Mutating a minibinder against a bacterial N-acetyltransferase domain-containing protein

Our target was a bacterial N-acetyltransferase domain-containing protein, with this sequence: MAAPLNVAERLGLPRVGGRFRLEAGPEPRGPVLVVSLEDGQVAGTIGLEEGEGPSALLIRSLCIEEGRRSYGAGSEAARLLLRAAFTSDFRTVRAWAPGERGLALYFWVRMGLRPLHGEGPDGGIWLERRRAE

The binder started as: MSRRKRKLSKKLQKKVEKLFDDLKEVDADKVDETKKKHKGKLTGETLDDFFEKFMEEHPDKLKKFYKRNPKKKKRIQKNIMDIAKEIMKED

In silico complex, binder last:
């Protein structure tokens, strides 16, 4: 039997939107690549895992390389990822706003994720967005 | 043009200024840099830019500040959530 699809395959990567293309990385369970359409170079990475249950996606990290953090770069990459997830088999997306990156909370709320109950370890906060019915 | 270039409402601007006052205690240079860039005009674009840069540069400063100031931590986090939600509505 064929092996189960990994996260990148389930997302239907590559996906294109705005100035970026999301691509599977070289490692099967490694981060997804954020590739600039302008120059074809990797602009960042998105660490992803399957969450609990078959329809949950967990964003472990989203990082845009320092020279490429122009206006809205992280937001565009995140919106492209969320669109990819919600137009595929995923129904929920979760993200972690760690305590040492406390302003990450702004970013994920801006993307439409809502805080889950209470603070997690080290004062971080889990957030979640569900696909619209 | 993106709606993120529109000037924030006066109510939202007041919330952002209160947030900036608190964040000066964490990293005044980044707050001052943001204010200089927008030249007195606050938009969703300038806030997105500020938070993206602030998130990536000196997380240890914020972590240390929150450890010393738990009441201010709760206030700042609530204000950030309120601001982000209001900007979403205006977009």
């Amino acid at each position: 039997m064929a092996a189960p699809l990994n996260v990148a395959e389930r997302l239907g990567l590559p996906r294109v939107g705005g100035r970026f293309r999301l691509e599977a990385g070289p490692e099967p369970r490694g981060p997804v690549l954020v590739v600039s359409l302008e120059d074809g170079q990797v602009a960042g990475t998105i660490g992803l895992e399957e969450g609990e249950g078959p329809s949950a996606l967990l964003i472990r990290s989203l990082c845009i390389e320092e020279g490429r953090r122009s206006y809205g770069a992280g937001s565009e990459a995140a919106r492209l990822l969320l669109r990819a997830a919600f137009t595929s088999d995923f129904r929920t997306v979760r993200a972690w706003a760690p305590g040492e990156r406390g302003l990450a909370l702004y970013f994920w709320v801006r993307m439409g994720l809502r805080p889950l109950h209470g603070e997690g370890p080290d004062g971080g906060i889990w957030l979640e967005r569900r696909r619209a019915e | 043009m993106s709606r993120r270039k529109r000037k924030l409402s006066k109510k939202l601007q007041k919330k952002v200024e209160k947030l900036f006052d608190d964040l000066k205690e964490v990293d005044a240079d980044k707050v001052d840099e943001t204010k200089k860039k927008h030249k007195g005009k606050l938009t969703g674009e300038t806030l997105d830019d500020f938070f993206e840069k602030f998130m990536e540069e000196h997380p240890d400063k914020l972590k240390k500040f929150y450890k010393r100031n738990p009441k201010k931590k709760k206030r700042i986090q609530k204000n950030i959530m309120d601001i982000a939600k209001e900007i979403m509505k205006e977009d």

None of these binders was made or tested, so every structure and outcome was computed rather than measured.

Round one made Y66F, K73R and Q77R in the binder. Y66 had grazed the target's G99 and G102, K73 had formed a salt bridge with its E119, and Q77 had rested on its L105. Predicted binding was about unchanged, and the starting design stayed. F66 settled on target G102 and L103, and R77 reached target E119 and the backbone of A97 and G123, yet these added contacts brought no net gain.

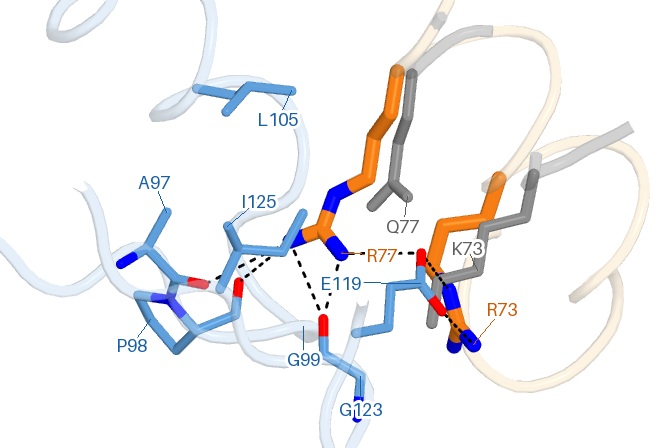
Q77R and K73R near target A97, L105, E119 and G123, with old side chains gray, new ones orange and target residues blue. In every panel, a dashed line is a polar contact in that particular model; only those that persist from model to model count as bonds in the text.

Round two combined F51M, M55Q and Q77R. F51 had lain against target L103 and Y106, M55 against target L103, A104 and F107, and Q77 against target L105. Predicted affinity went up, and all three were carried forward. M51 kept the old contacts and added target F107, Q55 hydrogen-bonded to the backbone of target G102 and L103, and R77 paired with target E119. Giving those backbone groups a polar partner may have helped, though no mutation was isolated.

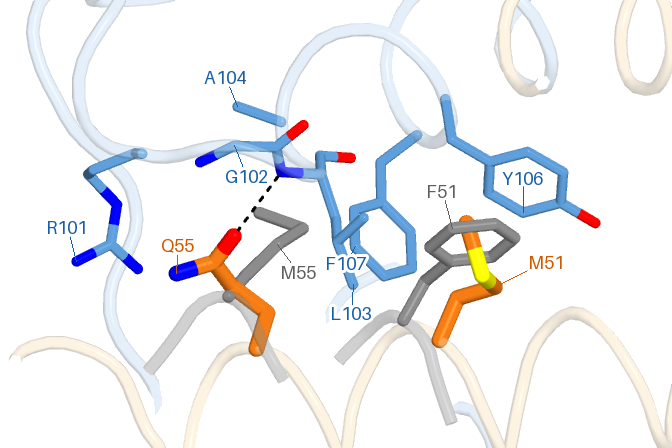
M55Q and F51M beside target G102, L103, Y106 and F107.

Round three tried D48S. The aspartate had made a hydrogen bond to target Y106 and a salt bridge to target R110. Once serine replaced it, the binder was predicted to bind more loosely. S48 only brushed those residues, probably being too short to engage the tyrosine and having no charge to offer the arginine.

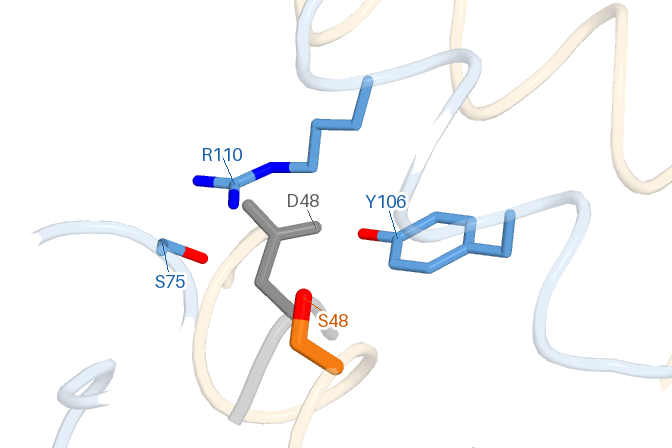
D48S beside target S75, Y106 and R110.

Round four brought R4E, E52P and I76V. R4 had sat near the like charges of target R79 and R110, E52 had hydrogen-bonded to the backbone of target G74, and I76 had grazed target L103. Together they were computed to be an affinity-reducing change. None of the new residues held a steady target contact. Proline, which tends to disrupt helices and cannot replace the glutamate's hydrogen bond, was a plausible cause.

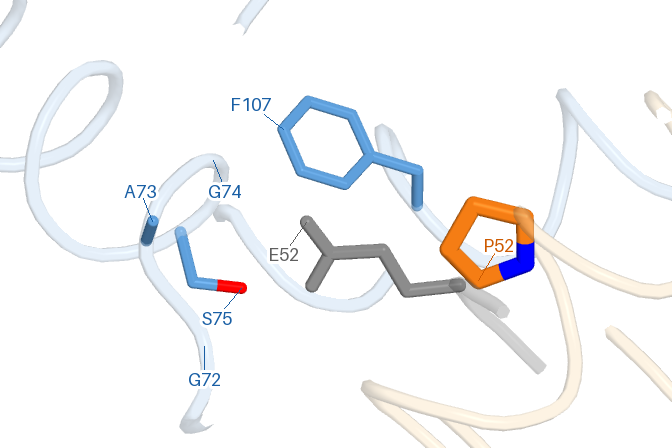
E52P beside target G74, S75 and F107.

Round five made I76H, at that same isoleucine on the fringe of target L103. With histidine in place, the binder was predicted to underperform the best design so far. H76 found no lasting target contact, and binder Y66 lost a hydrogen bond to the backbone of target G102. Perhaps the isoleucine helped position its neighbours within the binder.

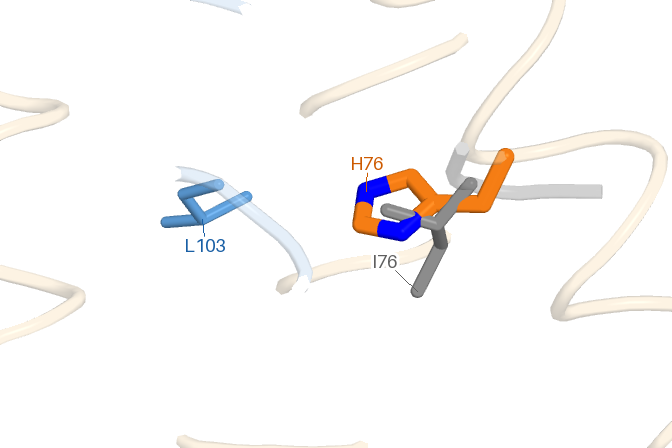
I76H beside target L103.

Round six made G44E, K73R and A84L. G44 had scarcely reached target Y106 and R110, K73 now had no steady target partner, and A84 had sat on target Y106, V109 and R110. The mutations enhanced predicted affinity, and all were kept. E44 formed a salt bridge with target R110, L84 met the same three residues as the alanine, and R73 made only glancing contact. The added charge pair and fuller packing could both have contributed.

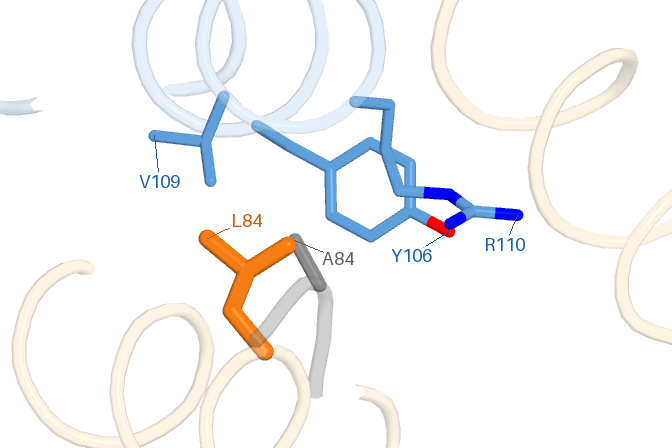
A84L against target Y106, V109 and R110.

Round seven tried E56Y. E56 had made a salt bridge with target R101 and, through its backbone, a hydrogen bond to target R69. Predicted binding after the mutation was reduced. The tyrosine lay on target R69 and hydrogen-bonded to the backbone of the target's L62, but the bulky ring apparently did not make up for the interactions it displaced.

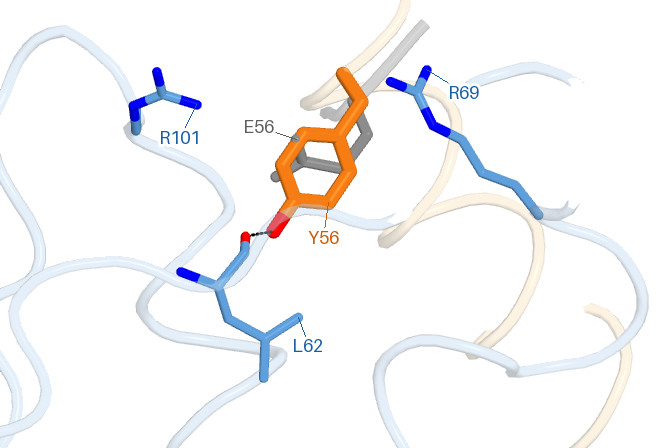
E56Y among target L62, R69 and R101.

Round eight combined D49E, E52K and L62F. D49 had contacted target Y71 and G72, E52 had hydrogen-bonded to target G74 and S75, and the binder's L62 had leaned on target L103. Predicted affinity went down. E49 and F62 kept their packing partners, but the hydrogen bonds from positions 49 and 52 vanished, leaving K52 against target F107. Lysine's side chain cannot accept hydrogen bonds from backbone amides, which may explain part of the loss.

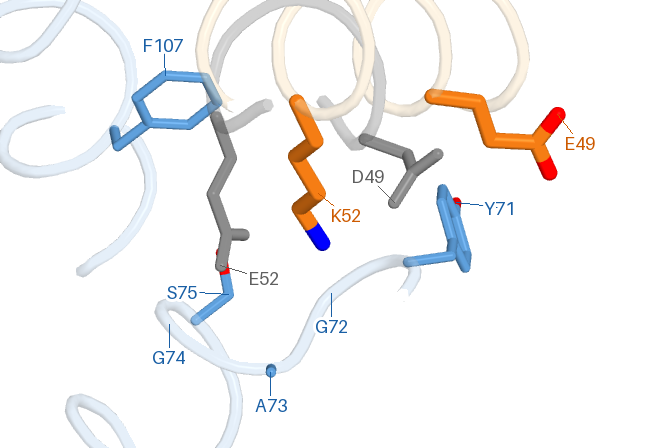
E52K and D49E beside target Y71, G72, G74, S75 and F107.

Round nine made M51Y, Q55M and R77M. M51 had touched target L103 and Y106, Q55 had hydrogen-bonded to the backbone of target L103, and R77 had engaged target E119, G123 and I125. Once these were in, the binder was predicted to bind far more loosely. No reliable bound structure emerged. Removing two polar anchors while enlarging a packed side chain may have been too much.

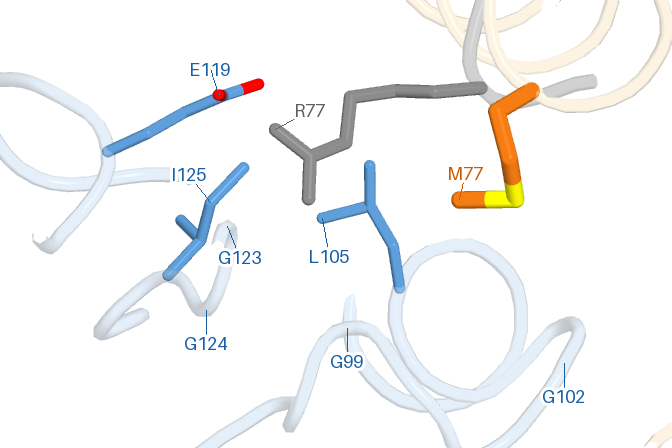
R77M near target L105, E119, G123 and I125.

Round ten tried E57Q, L84F and I87K. E57 had grazed target R69, L84 had covered target Y106, V109 and R110, and I87 had touched that same arginine. The set was computed to be roughly affinity-neutral and was not kept. F84 held the leucine's contacts, Q57 and K87 had no steady ones, and target R110 switched its salt bridge from binder E44 to E52. Gains and losses may have cancelled.

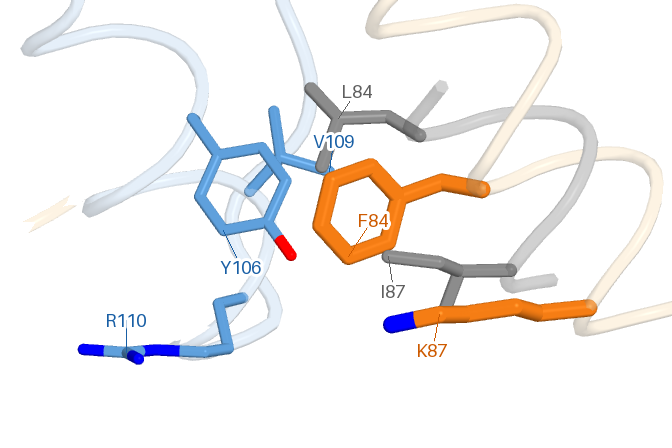
L84F and I87K beside target Y106, V109 and R110.

Round eleven made L84M alone, again at the leucine on target Y106, V109 and R110. With methionine there, the binder was predicted to fall short of the best design so far. M84 touched the same three residues, so its contacts did not explain the drop, although a more flexible side chain may cost more to hold still.

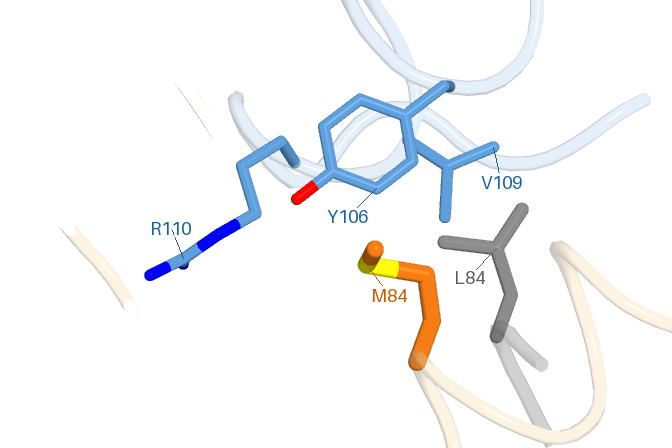
L84M against target Y106, V109 and R110.

Round twelve combined M51R, Y66M and L84F. M51 had rested on target L103 and Y106, Y66 on target G102, and L84 on target Y106, V109 and R110. The mutations sharply reduced predicted affinity, and the binder could not be placed with confidence. A charge at the hydrophobic position 51 was a reasonable suspect, but it was not tried alone.

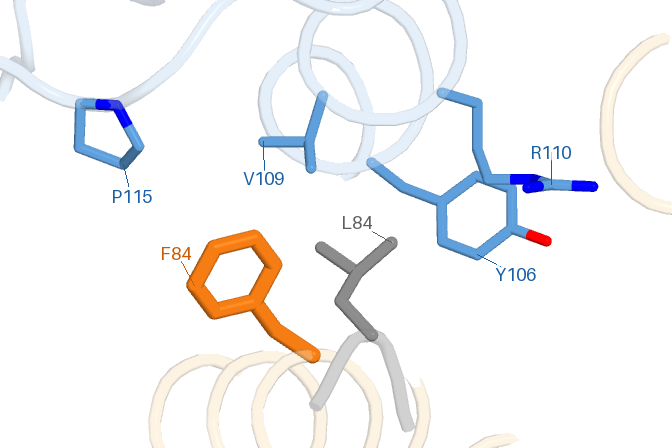
L84F, laid onto the earlier design's pose, near target Y106, V109, R110 and P115.

Round thirteen made E52A, K53F and L62G. E52 had hydrogen-bonded to target G74 and S75, K53 had brushed target R69 and Y71, and binder L62 had touched target L103. Predicted binding was greatly reduced, leaving no trustworthy complex to inspect. Alanine could not make the glutamate's hydrogen bonds, and glycine may have both removed packing and loosened its helix.

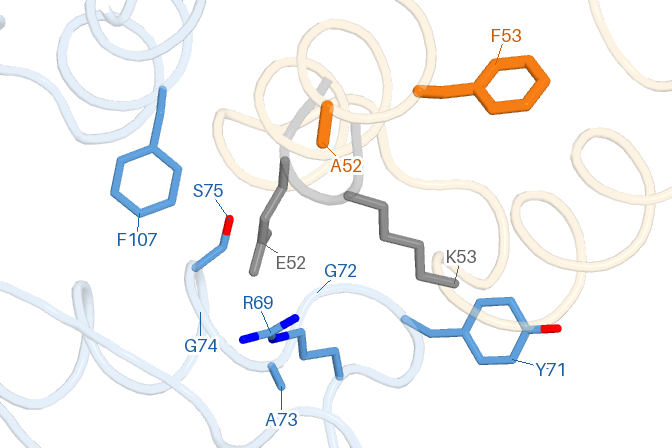
E52A and K53F, laid onto the earlier design's pose, near target R69, Y71, G74 and S75.

Round fourteen tried Y66F alone, where the tyrosine had lain on target G102. Predicted affinity rose, and the mutation was carried forward. F66 touched target E100, G102 and L103, suggesting that the ring seated better without its hydroxyl. Recall that this mutation was part of a neutral set in round one, so its effect may have depended on the surrounding residues.

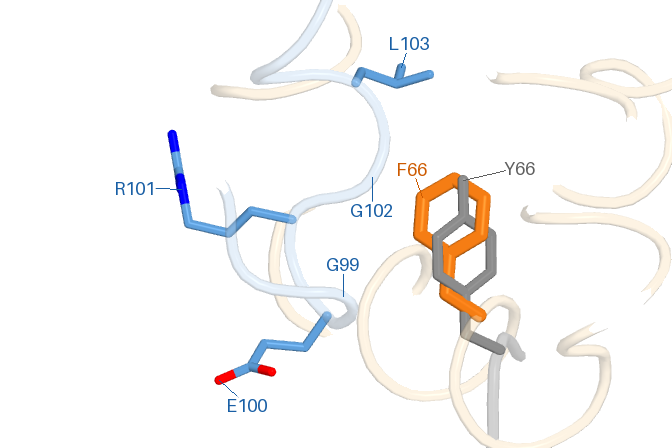
Y66F against target E100, G102 and L103.

Round fifteen brought L23I, E45A and F66M. L23 had touched target L103, E45 had lacked a steady target partner, and F66 had covered target E100, G102 and L103. Once mutated, the binder was expected to hold the target more loosely. I23 nearly lost target L103 and M66 no longer reached target E100, so thinner packing was a likely reason.

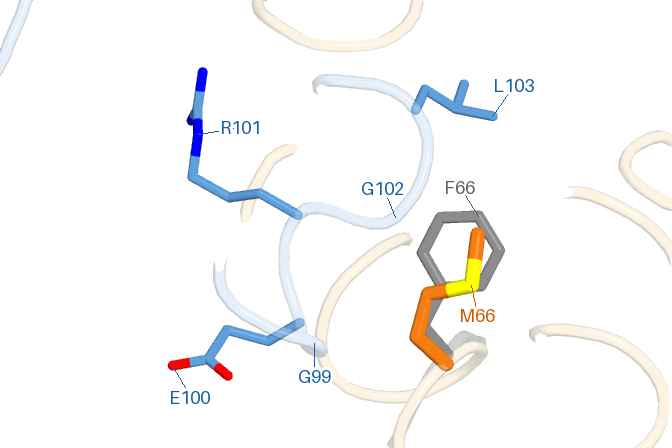
F66M beside target E100, G102 and L103.

Round sixteen combined E52Q, F66L and I80L. E52 had hydrogen-bonded to target G74 and S75, F66 had lain on target E100, G102 and L103, and I80 on target L103, L105 and Y106. This was modelled as an affinity-reducing change. Q52 and L66 kept only faint contact, and L80 lost target L105. Even conservative mutations seemed to disturb the fit, though their shares could not be separated.

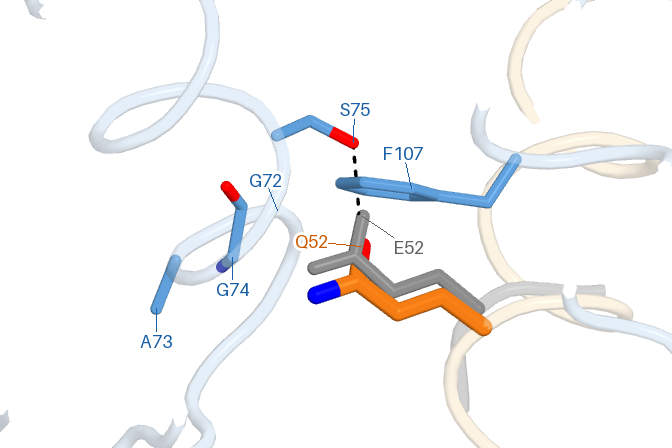
E52Q beside target G72, G74 and S75.

Round seventeen tried D49F, where the aspartate had rested on target Y71. With phenylalanine in place, the binder was predicted to fall far below the best design so far. There was no dependable bound structure, and that one contact hardly explained so large a drop. A big ring may simply not have fitted beside the target's loop.

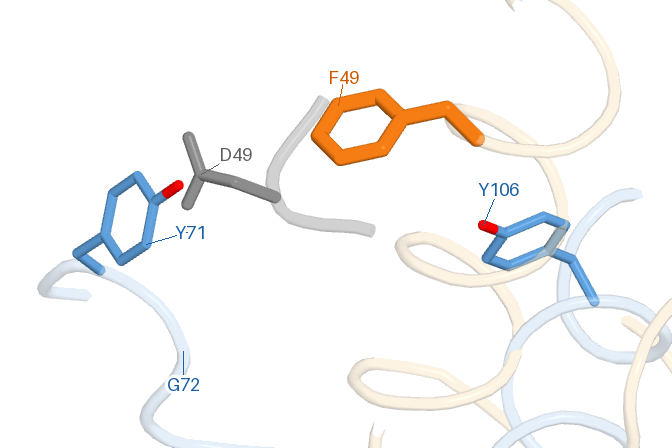
D49F, laid onto the earlier design's pose, near target Y71, G72 and Y106.

Round eighteen made E44N, L47I and I80V. E44 had paired with target R110, L47 had touched target Y106, and I80 had spanned target L103, L105 and Y106. The mutations lowered predicted affinity. I47 kept its contact, but N44 lost the salt bridge and the smaller V80 reached only target Y106. Either loss could have mattered.

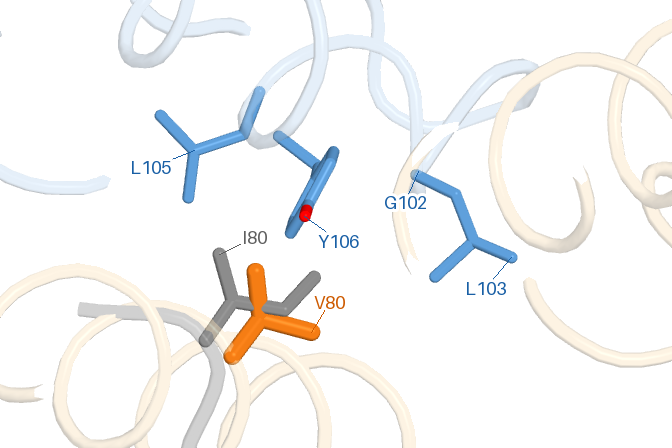
I80V beside target L103, L105 and Y106.

Round nineteen tried E56Q. The glutamate had lain against target R69 and hydrogen-bonded to it through its own backbone. Predicted binding was essentially unchanged, and E56 stayed. Q56 preserved both contacts and added another hydrogen bond to that arginine, suggesting that a negative charge was dispensable here.

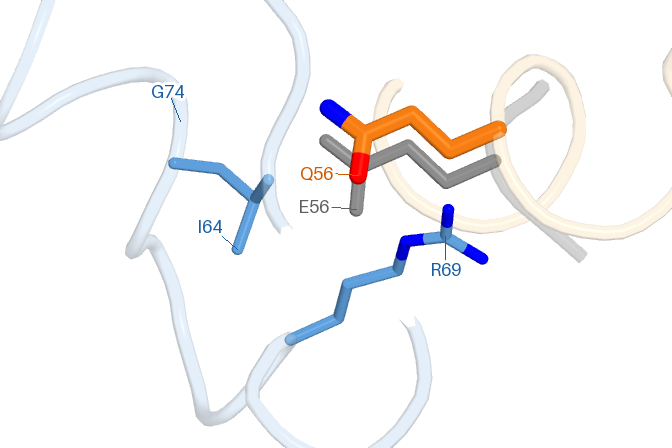
E56Q near target I64, R69 and G74.

The best design overall came from round fourteen. It carried G44E, F51M, M55Q, Y66F, K73R, Q77R and A84L, and was predicted to bind far better than the start. Its sequence was: MSRRKRKLSKKLQKKVEKLFDDLKEVDADKVDETKKKHKGKLTEETLDDFMEKFQEEHPDKLKKFFKRNPKKRKRIRKNIMDILKEIMKED

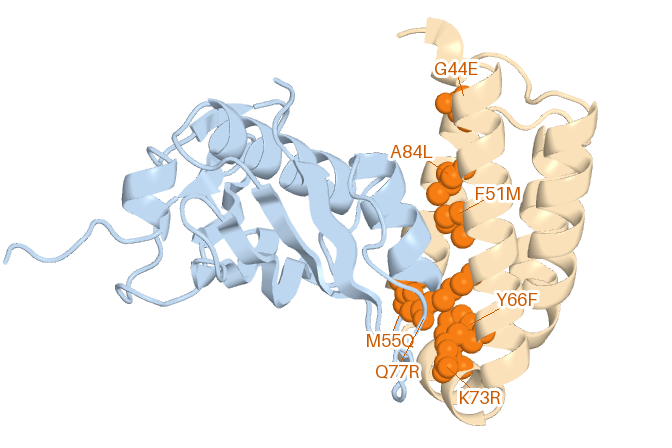
The final complex, with the target pale blue, the binder pale orange and side chains that differ from the start as orange spheres.

So what did this target want? The predictions favored close hydrophobic packing over its L103, L105, Y106 and V109, supplied by binder residues including L23, M51, L62, F66, I80 and L84. In single mutations, phenylalanine beat tyrosine at 66 and leucine beat methionine at 84. Around that core, they favored well-placed polar groups: acidic E44 and D48 for target R110, E52 for target G74 and S75, Q55 for the backbone of target L103, and R77 for target E119 and nearby backbone. Of these polar residues, only D48 was tested alone.

The predictions accepted glutamate or glutamine at binder position 56, but went against tyrosine there, serine at 48, histidine at 76 and especially phenylalanine at 49. Every combination that replaced the binder's M51, E52, L62 or I80 was also predicted to bind less well, which argued for leaving those side chains in place.